Student: The site has a phenylalanine on a loop, offering a flat aromatic surface to a binder. Which protein is it part of?

Tutor: A thioredoxin domain-containing protein from Nitrosomonadales. Every structure we discuss, and every rise, fall or tie in binding, is a computed estimate rather than a measurement.

Student: The target sequence is: MFKNIFFIIFSLLSLSCSKNAEFQFNGSDISQANLNPSFELLSHTGEIRKNTDFRGSVVAIFFGFTHCPDICPTTMQELKYIRESLGKQGDDLQVLFITLDPERDGQSLLSSYVPSFDKSFIGLTGSQEDIDSVASQYKIFHMKVGDGDSYTIDHSSGIYLIDKVGKIRVRHPYGSEVENIIKDIQYLTSI

And the starting minibinder is: RKITLKDVLEGLKDNPEDKEKFQAYLKQIDASPDDDDPVDVIAFSLEEISPYAYEVYEELKEQQ

The predicted pose of the binder on its target:
């Protein structure tokens, strides 16, 4: 009787180890990219926030701007839906909206824009130099298009997922299936 | 061998508008095609920069 219990316990331990080795991200796995972004930016609540402040949470970063008519509000609504769909695991997710348009997206405007999607989301802005630096570190494309006050920004879109120790793991481009993003976040919260 | 920024840029020789946009992007990230840098680090953004640059990258990848 004890020998049979011993074999069952040994088999369960083997299955547990095997399980952890088999997960593959649904988005683009960029864990092996040599990206070590560092930032210090102004939040929509008036606090200075650093990338290291978010250790212990899974982080989803979206680079956008408030004058974007379609892609940005669509992505922010998806992030709200994703957080709600995670249930209790959503408490371990921190969403960051980093503006590519600090000239128009100051603290005041972000304090109206970002919480309208979810009050847990953090909007980040700063000097143009600081925004250009963080965008470059993430290999983000961004370019002003048009003249004067009515310009738009052509930019890389999508969501970056960072694990609880601050390592960049996954990118999901715009138009990715929301369920695939959820599965990747669920994995990241569980490890 | 790894596909480089120079390989992609050469593949855009007949697409001057896309070539110019790709060169502008390289300046934004402080990258140079002359340094034999691999494209892998930016591959995830490449389609959004230029669909033709993405096609060049995919063709080169298939040749390996």
């Amino acid at each position: 009787m004890f020998k049979n219990i011993f074999f069952i316990i040994f088999s369960l331990l083997s299955l547990s180890c095997s399980k952890n080795a088999e997960f593959q991200f649904n988005g683009s796995d960029i864990s092996q990219a040599n990206l070590n972004p560092s930032f210090e930016l102004l939040s929509h609540t008036g606090e200075i926030r650093k990338n290291t402040d978010f250790r212990g949470s899974v982080v989803a970063i979206f680079f956008g701007f408030t004058h974007c008519p379609d892609i940005c509000p669509t992505t922010m609504q998806e992030l709200k839906y994703i957080r709600e769909s995670l249930g209790k695991q959503g408490d371990d997710l921190q969403v960051l909206f980093i503006t590519l348009d600090p000239e128009r997206d100051g603290q005041s405007l972000l304090s109206s824009y970002v919480p309208s999607f979810d009050k847990s989301f953090i909007g980040l802005t700063g000097s143009q130099e600081d925004i250009d630096s963080v965008a470059s570190q993430y290999k983000i494309f961004h370019m002003k298009v048009g003249d004067g006050d009515s310009y738009t920004i052509d930019h890389s879109s999508g969501i970056y997922l960072i694990d609880k120790v601050g390592k960049i793991r996954v990118r999901h481009p715009y138009g990715s299936e929301v369920e695939n993003i959820i599965k990747d976040i669920q994995y990241l919260t569980s490890i | 061998r790894k596909i480089t920024l120079k390989d992609v840029l050469e593949g855009l020789k007949d697409n001057p508008e896309d070539k110019e946009k790709f060169q502008a992007y390289l300046k934004q990230i402080d990258a140079s095609p002359d340094d034999d840098d691999p494209v892998d680090v930016i591959a995830f953004s490449l389609e959004e920069i230029s669909p033709y640059a993405y096609e060049v990258y995919e063709e080169l990848k298939e040749q390996q």

How do they meet?

Tutor: Through the binder's second and third helices. Binder K21, Y25 and I49 rest on that phenylalanine, F141, and binder E48 reaches target S157 and R171. Each design edits the parent, meaning the best binder so far.

Student: Does the E47Q variant lose affinity for the target?

Tutor: No, predicted affinity is preserved, and the parent stays. Neither glutamate nor glutamine at this third-helix position makes lasting contact with the target, so the charge seems to matter little here.

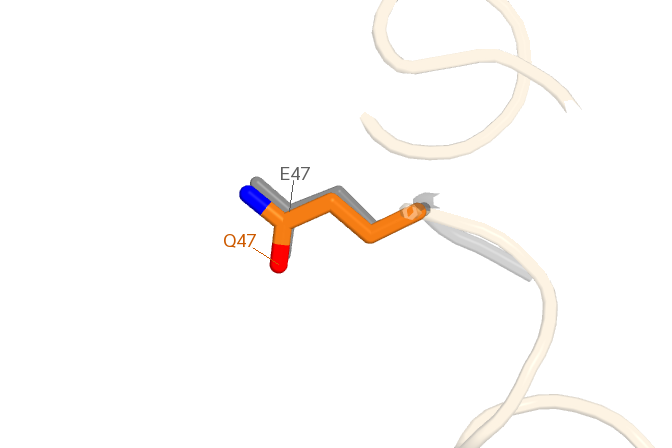
Binder edit E47Q, with no target residue near enough to draw; close-ups show old side chains in gray, new ones in orange and target residues in blue. Throughout, dashed lines are the polar contacts of just the one model drawn; the text counts only contacts that most of the models share.

Student: Would V41I strengthen how the binder grips the target?

Tutor: No, modelled binding stays roughly where it was, and the edit is not kept. Valine in the third helix only grazes target K139, and isoleucine, one carbon larger, does the same.

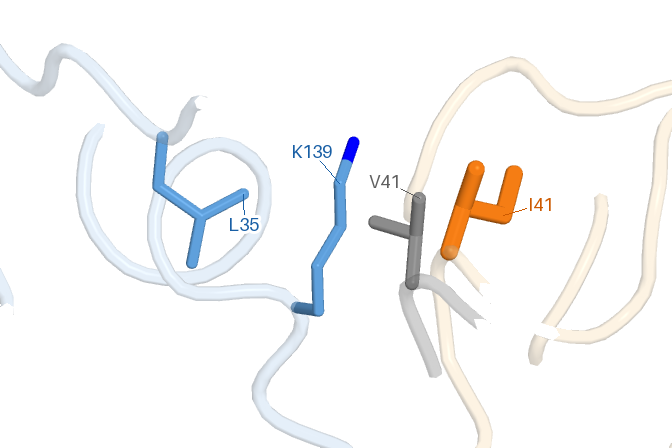
V41I beside target L35 and K139.

Student: What's the likely effect of Y25M?

Tutor: Likely a loss in binding. Tyrosine on the second helix lies against target K139 and F141 and hydrogen-bonds to the K139 backbone. Methionine has neither ring nor hydroxyl, which may explain the drop, though this design cannot be placed reliably on the target.

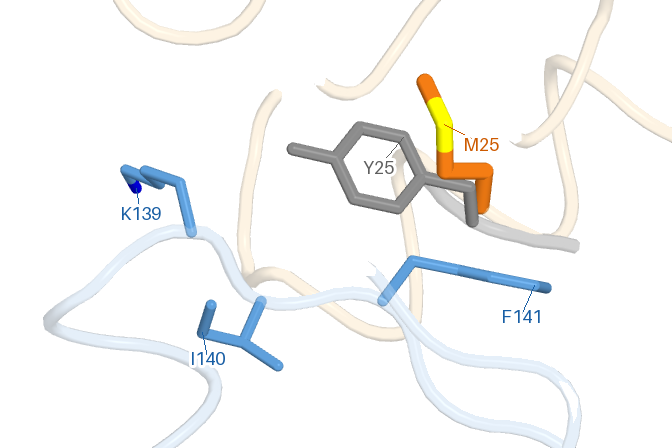
Y25M with target K139, I140 and F141.

Student: Is binding lost with F44L, E47Q and I49L together?

Tutor: No, a gain is predicted, and this becomes the parent. All three sit in the third helix. L44 gives up the phenylalanine's packing on target I30, K139 and Y160, lying against S28 and R171 and keeping its backbone hydrogen bond to R171. Q47 now hydrogen-bonds to that arginine, and L49 stays on target F141.

The binder also shifts: its Q28 and I29 move onto target F141, while its K21 loses contacts and Y25 loses its hydrogen bond. The new seating may suit the site better, but no single edit can take the credit.

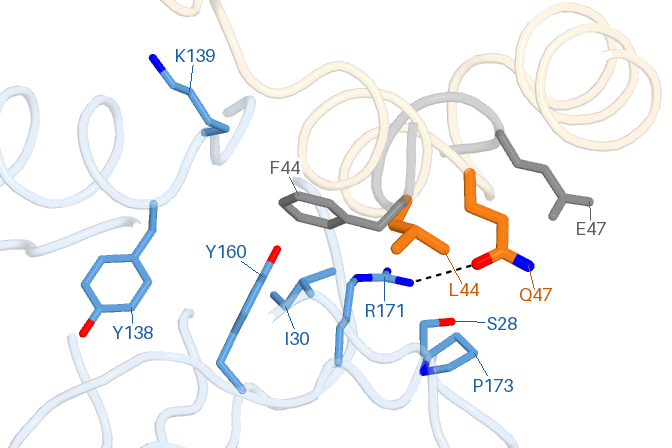
F44L and E47Q near target S28, I30, K139, Y160 and R171.

Student: Does the L49F variant lose affinity?

Tutor: No, computed affinity holds about level, and leucine stays. Phenylalanine keeps the contact with target F141 and extends to D154 and H155. There appears to be room for a ring, but no reward for the extra reach.

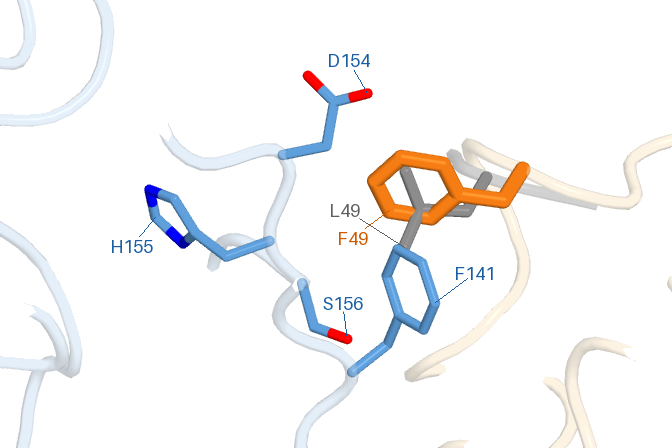
L49F with target F141, D154, H155 and S156.

Student: Would I29F, D30E, L44F and E48Q strengthen the grip?

Tutor: No, the predicted grip weakens sharply, with no dependable bound structure. In the parent, I29 rests on target F141, the loop residue D30 brushes target S136, L44 lies on target S28 and R171, and E48 hydrogen-bonds to target S157. Two added rings could crowd the interface, and position 48 loses its charge, but these causes cannot be separated.

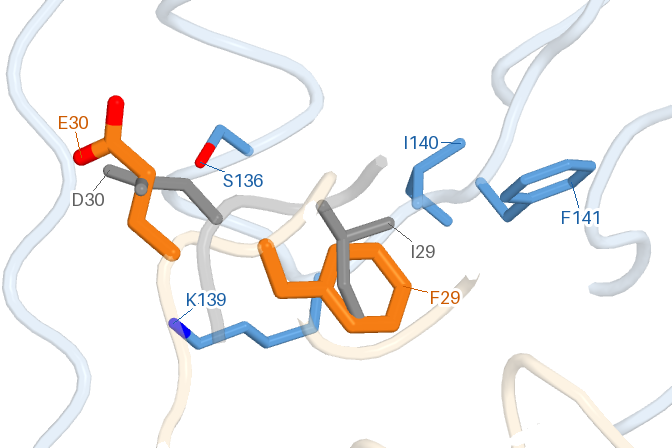
I29F and D30E near target S136, K139, I140 and F141.

Student: What's the likely effect of D37H, L46Y and E48F?

Tutor: Likely a large loss, and the binder's placement becomes uncertain. The loop residue D37 forms a salt bridge with target K139, which a mostly neutral histidine would struggle to replace. Tyrosine adds bulk where L46 meets target F141, and phenylalanine cannot make E48's hydrogen bond. Any of these could contribute.

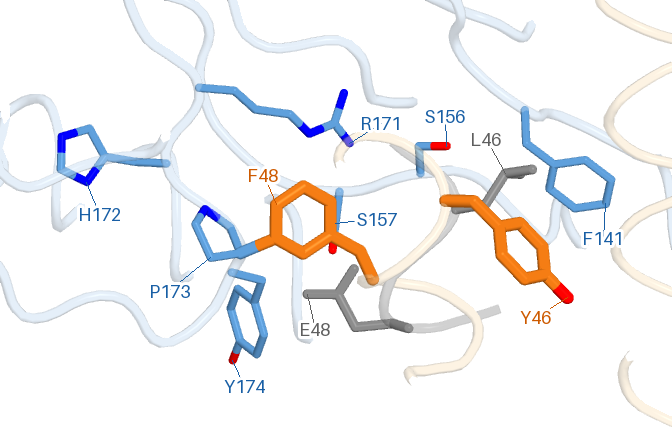
E48F and L46Y near target F141, S156, S157, R171 and P173.

Student: Is binding lost with V41I on the current parent?

Tutor: Yes, modelled binding declines, so valine stays. Position 41 now nestles against target I30, L35 and K139, and isoleucine touches the same residues. Elsewhere, binder Y25 and Q28 gain hydrogen bonds to the target backbone, but Q28, I29 and L46 come off target F141. Perhaps the extra carbon, harmless when it hardly reached the target, now nudges the binder away from that ring.

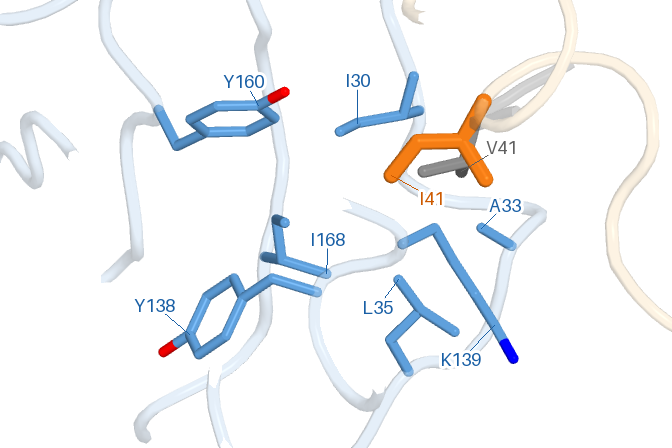
V41I among target I30, A33, L35, Y138 and K139.

Student: Does the L49H variant lose affinity?

Tutor: Yes, a great deal of predicted affinity is lost, and no convincing complex emerges. Leucine and phenylalanine both cover target F141 from here. Since a ring fits, histidine's polarity is a likelier problem than its size.

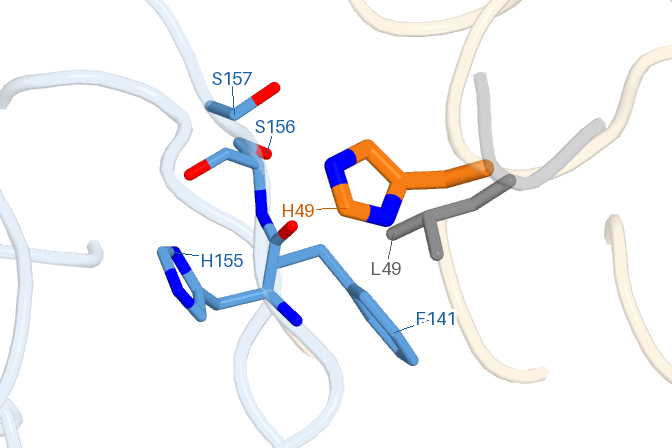
L49H with target F141, H155, S156 and S157.

Student: Would E48F alone strengthen the grip?

Tutor: No, the computed grip is far weaker, with no trustworthy pose. Glutamate's hydrogen bond to target S157 would give way to a bulky, nonpolar ring. This edit is enough for a large loss without D37H or L46Y, although that does not clear them.

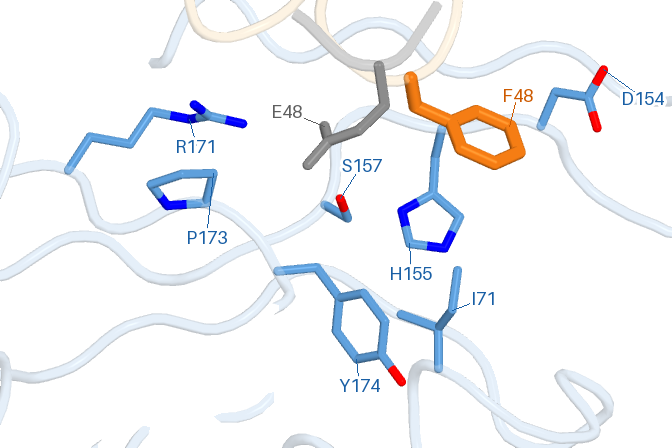
E48F near target H155, S157, R171, P173 and Y174.

Student: What's the likely effect of Y25I, D37G and V41L?

Tutor: Likely a steep fall in binding, with the pose unresolved. The edits remove the ring that Y25 lays on target F141 and the acid that pairs with target K139. They also move the side-chain branch at position 41, against target I30 and L35. We cannot tell which costs most.

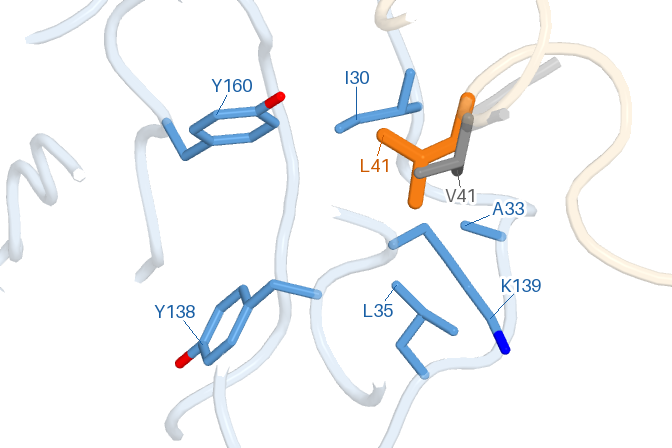
V41L among target I30, A33, L35, Y138 and K139.

Student: Is binding lost with E48Y?

Tutor: Yes, predicted binding drops heavily, again without a reliable pose. Tyrosine can hydrogen-bond, yet it does not stand in for glutamate at target S157. With both aromatics faring badly, I infer that this spot prefers a slimmer side chain, a negative charge, or both.

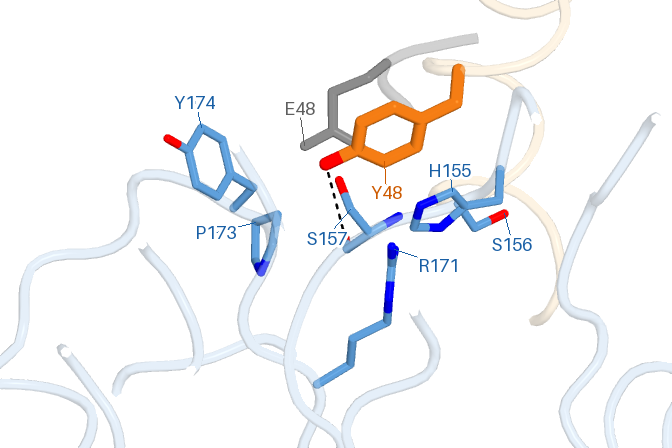
E48Y near target H155, S156, S157 and R171.

Student: Does the variant with D35E, V41I, A43G and E48D lose affinity?

Tutor: No, it gains predicted affinity and becomes the parent. Loop position 35 and helix position 43 make no lasting target contact before or after. I41 touches target I30 and K139 but leaves L35. The shorter acid, D48, hydrogen-bonds to both the side chain and backbone of target S157, rests against F141 and S156, and forms a salt bridge with R171. Binder Y25 and Q28 also gain hydrogen bonds to the target backbone.

Aspartate's fit is an attractive explanation, but it is never tested alone. Notice that V41I, unfavorable by itself on the same parent, is carried forward in this company.

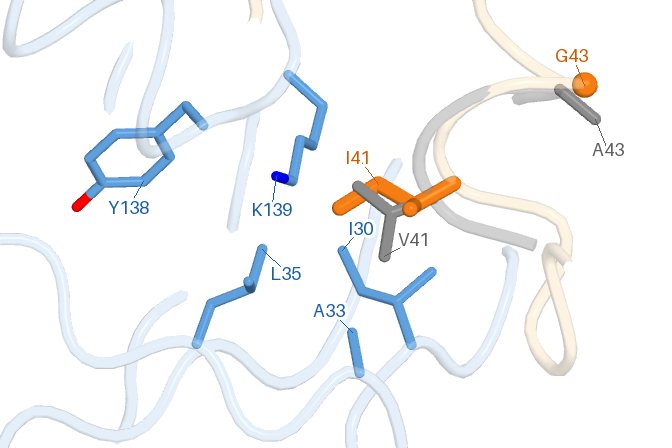
V41I and A43G near target I30, A33, L35 and K139.

Student: Would V39Y strengthen the grip?

Tutor: Yes, it strengthens modelled binding, giving a new parent. Valine in the loop before the third helix touches target I30, Q32 and A33. Tyrosine leaves I30 and lies against the other two, where its broad ring may cover the helix surface better. Binder I41 gains packing on target L35 and a backbone hydrogen bond to R171. Binder S45 also bonds to that arginine, while D48 loses its salt bridge, so that pairing appears dispensable.

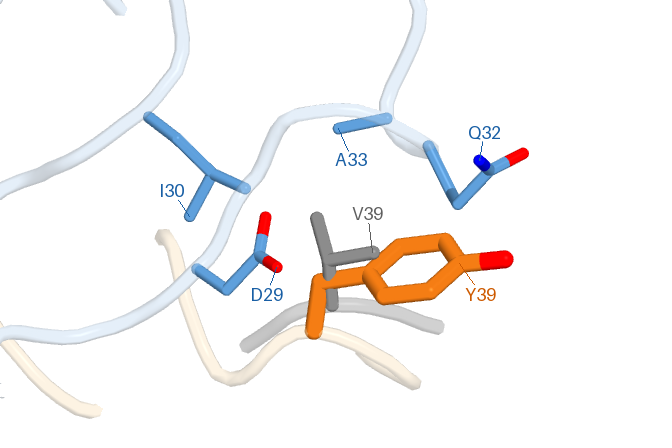
V39Y with target D29, I30, Q32 and A33.

Student: What's the likely effect of E35D, Y39V, D48F and L49E?

Tutor: Likely a major loss, with no credible docking. Position 35 has no contact to lose, but Y39V undoes the previous gain and D48F removes the hydrogen bonds to target S157. L49E puts a charge where leucine meets the nonpolar target F141 and M143. The blame may well be shared.

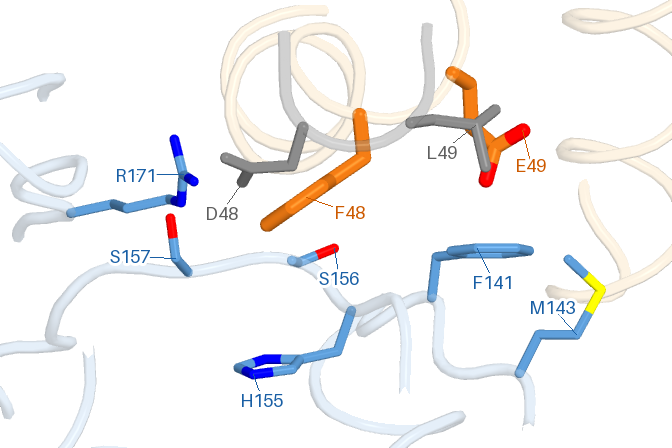
D48F and L49E near target F141, M143, S156, S157 and R171.

Student: Is binding lost with Q28M, I41L and L49K?

Tutor: Yes, computed binding declines severely, and the pose is in doubt. Q28 hydrogen-bonds to the backbone of target H142, a role that methionine's side chain is poorly suited to. Leucine reshapes the I41 contact with target I30, A33, L35 and K139, and lysine brings charge to F141 and M143. That fits a nonpolar preference at position 49 without isolating it.

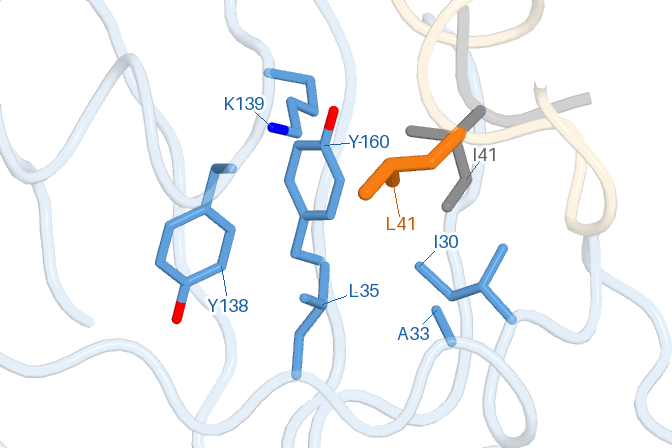
I41L among target I30, A33, L35, Y138 and K139.

Student: Does the variant with Y25M, Q28N, I29N and L44E lose affinity?

Tutor: Yes, predicted affinity falls a long way, despite several new contacts. M25 lacks tyrosine's hydrogen bond to target K139 and lies on F141, H142 and M143. N28 keeps the bond to target H142 but loses the one to S136, and N29 moves from target K139 to F141 and H142. E44 trades packing on target R171 and P173 for a salt bridge to R171 and a hydrogen bond to S28. Binder I41 also loses target L35 and R171.

The contacts alone do not explain so large a drop. Polar groups must shed water to bind, so the new bonds may not repay the lost nonpolar packing.

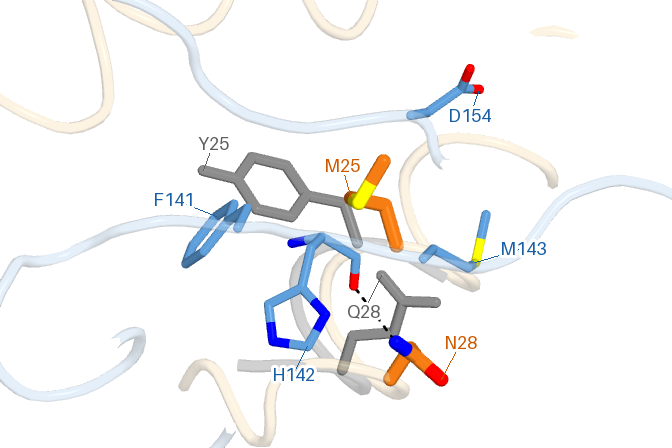
Y25M and Q28N near target F141, H142, M143 and D154, with the old binder laid onto the new pose.

Student: Would L44I strengthen the grip?

Tutor: No, expected binding stays about the same, and leucine remains. Both isomers lie against target R171 and P173, so the branching seems to matter little. Binder I41 loses its backbone hydrogen bond to R171 at no clear cost.

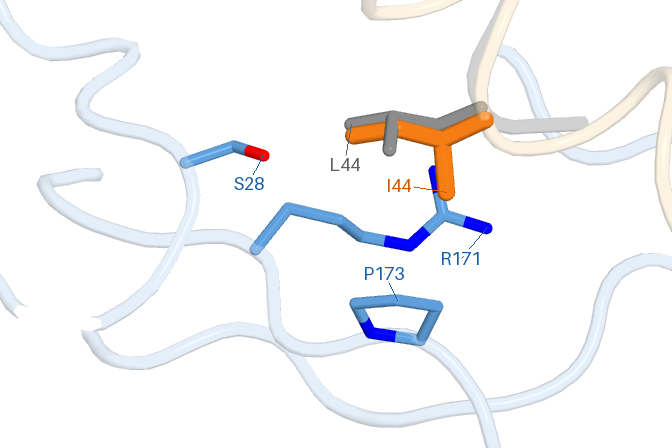
L44I with target S28, R171 and P173.

Student: Which design is best overall?

Tutor: The one made by V39Y, which also carries D35E, V41I, A43G, F44L, E47Q, E48D and I49L. It is predicted to bind far better than the start, with a confidently modelled interface. Its sequence is: RKITLKDVLEGLKDNPEDKEKFQAYLKQIDASPDEDDPYDIIGLSLQDLSPYAYEVYEELKEQQ

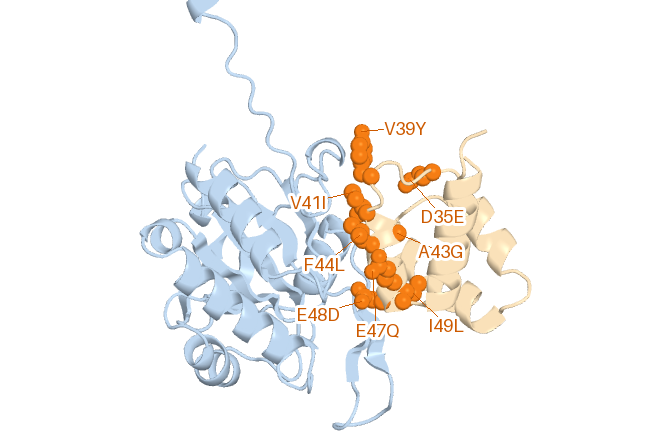
The final complex, with the target pale blue, the binder pale orange and side chains that differ from the start as orange spheres.

Student: So what does this target want from a binder?

Tutor: The predictions favor surrounding target F141 with tyrosine at binder position 25 and a nonpolar residue at 49, either leucine or phenylalanine. They favor a compact acid at 48, hydrogen-bonded to target S157, and tyrosine at 39 over target Q32 and A33. Leucine or isoleucine suits position 44 against target R171 and P173, while the choice between valine and isoleucine at 41 depends on the accompanying edits. The best model also keeps binder Q28 bonded to target S136 and H142, and binder S45 to target S156 and R171.

The clearest things to avoid are aromatics at 48, histidine at 49 and methionine at 25. Charges at 44 or 49 and leucine at 41 look unfavorable too, though they appear only alongside other edits.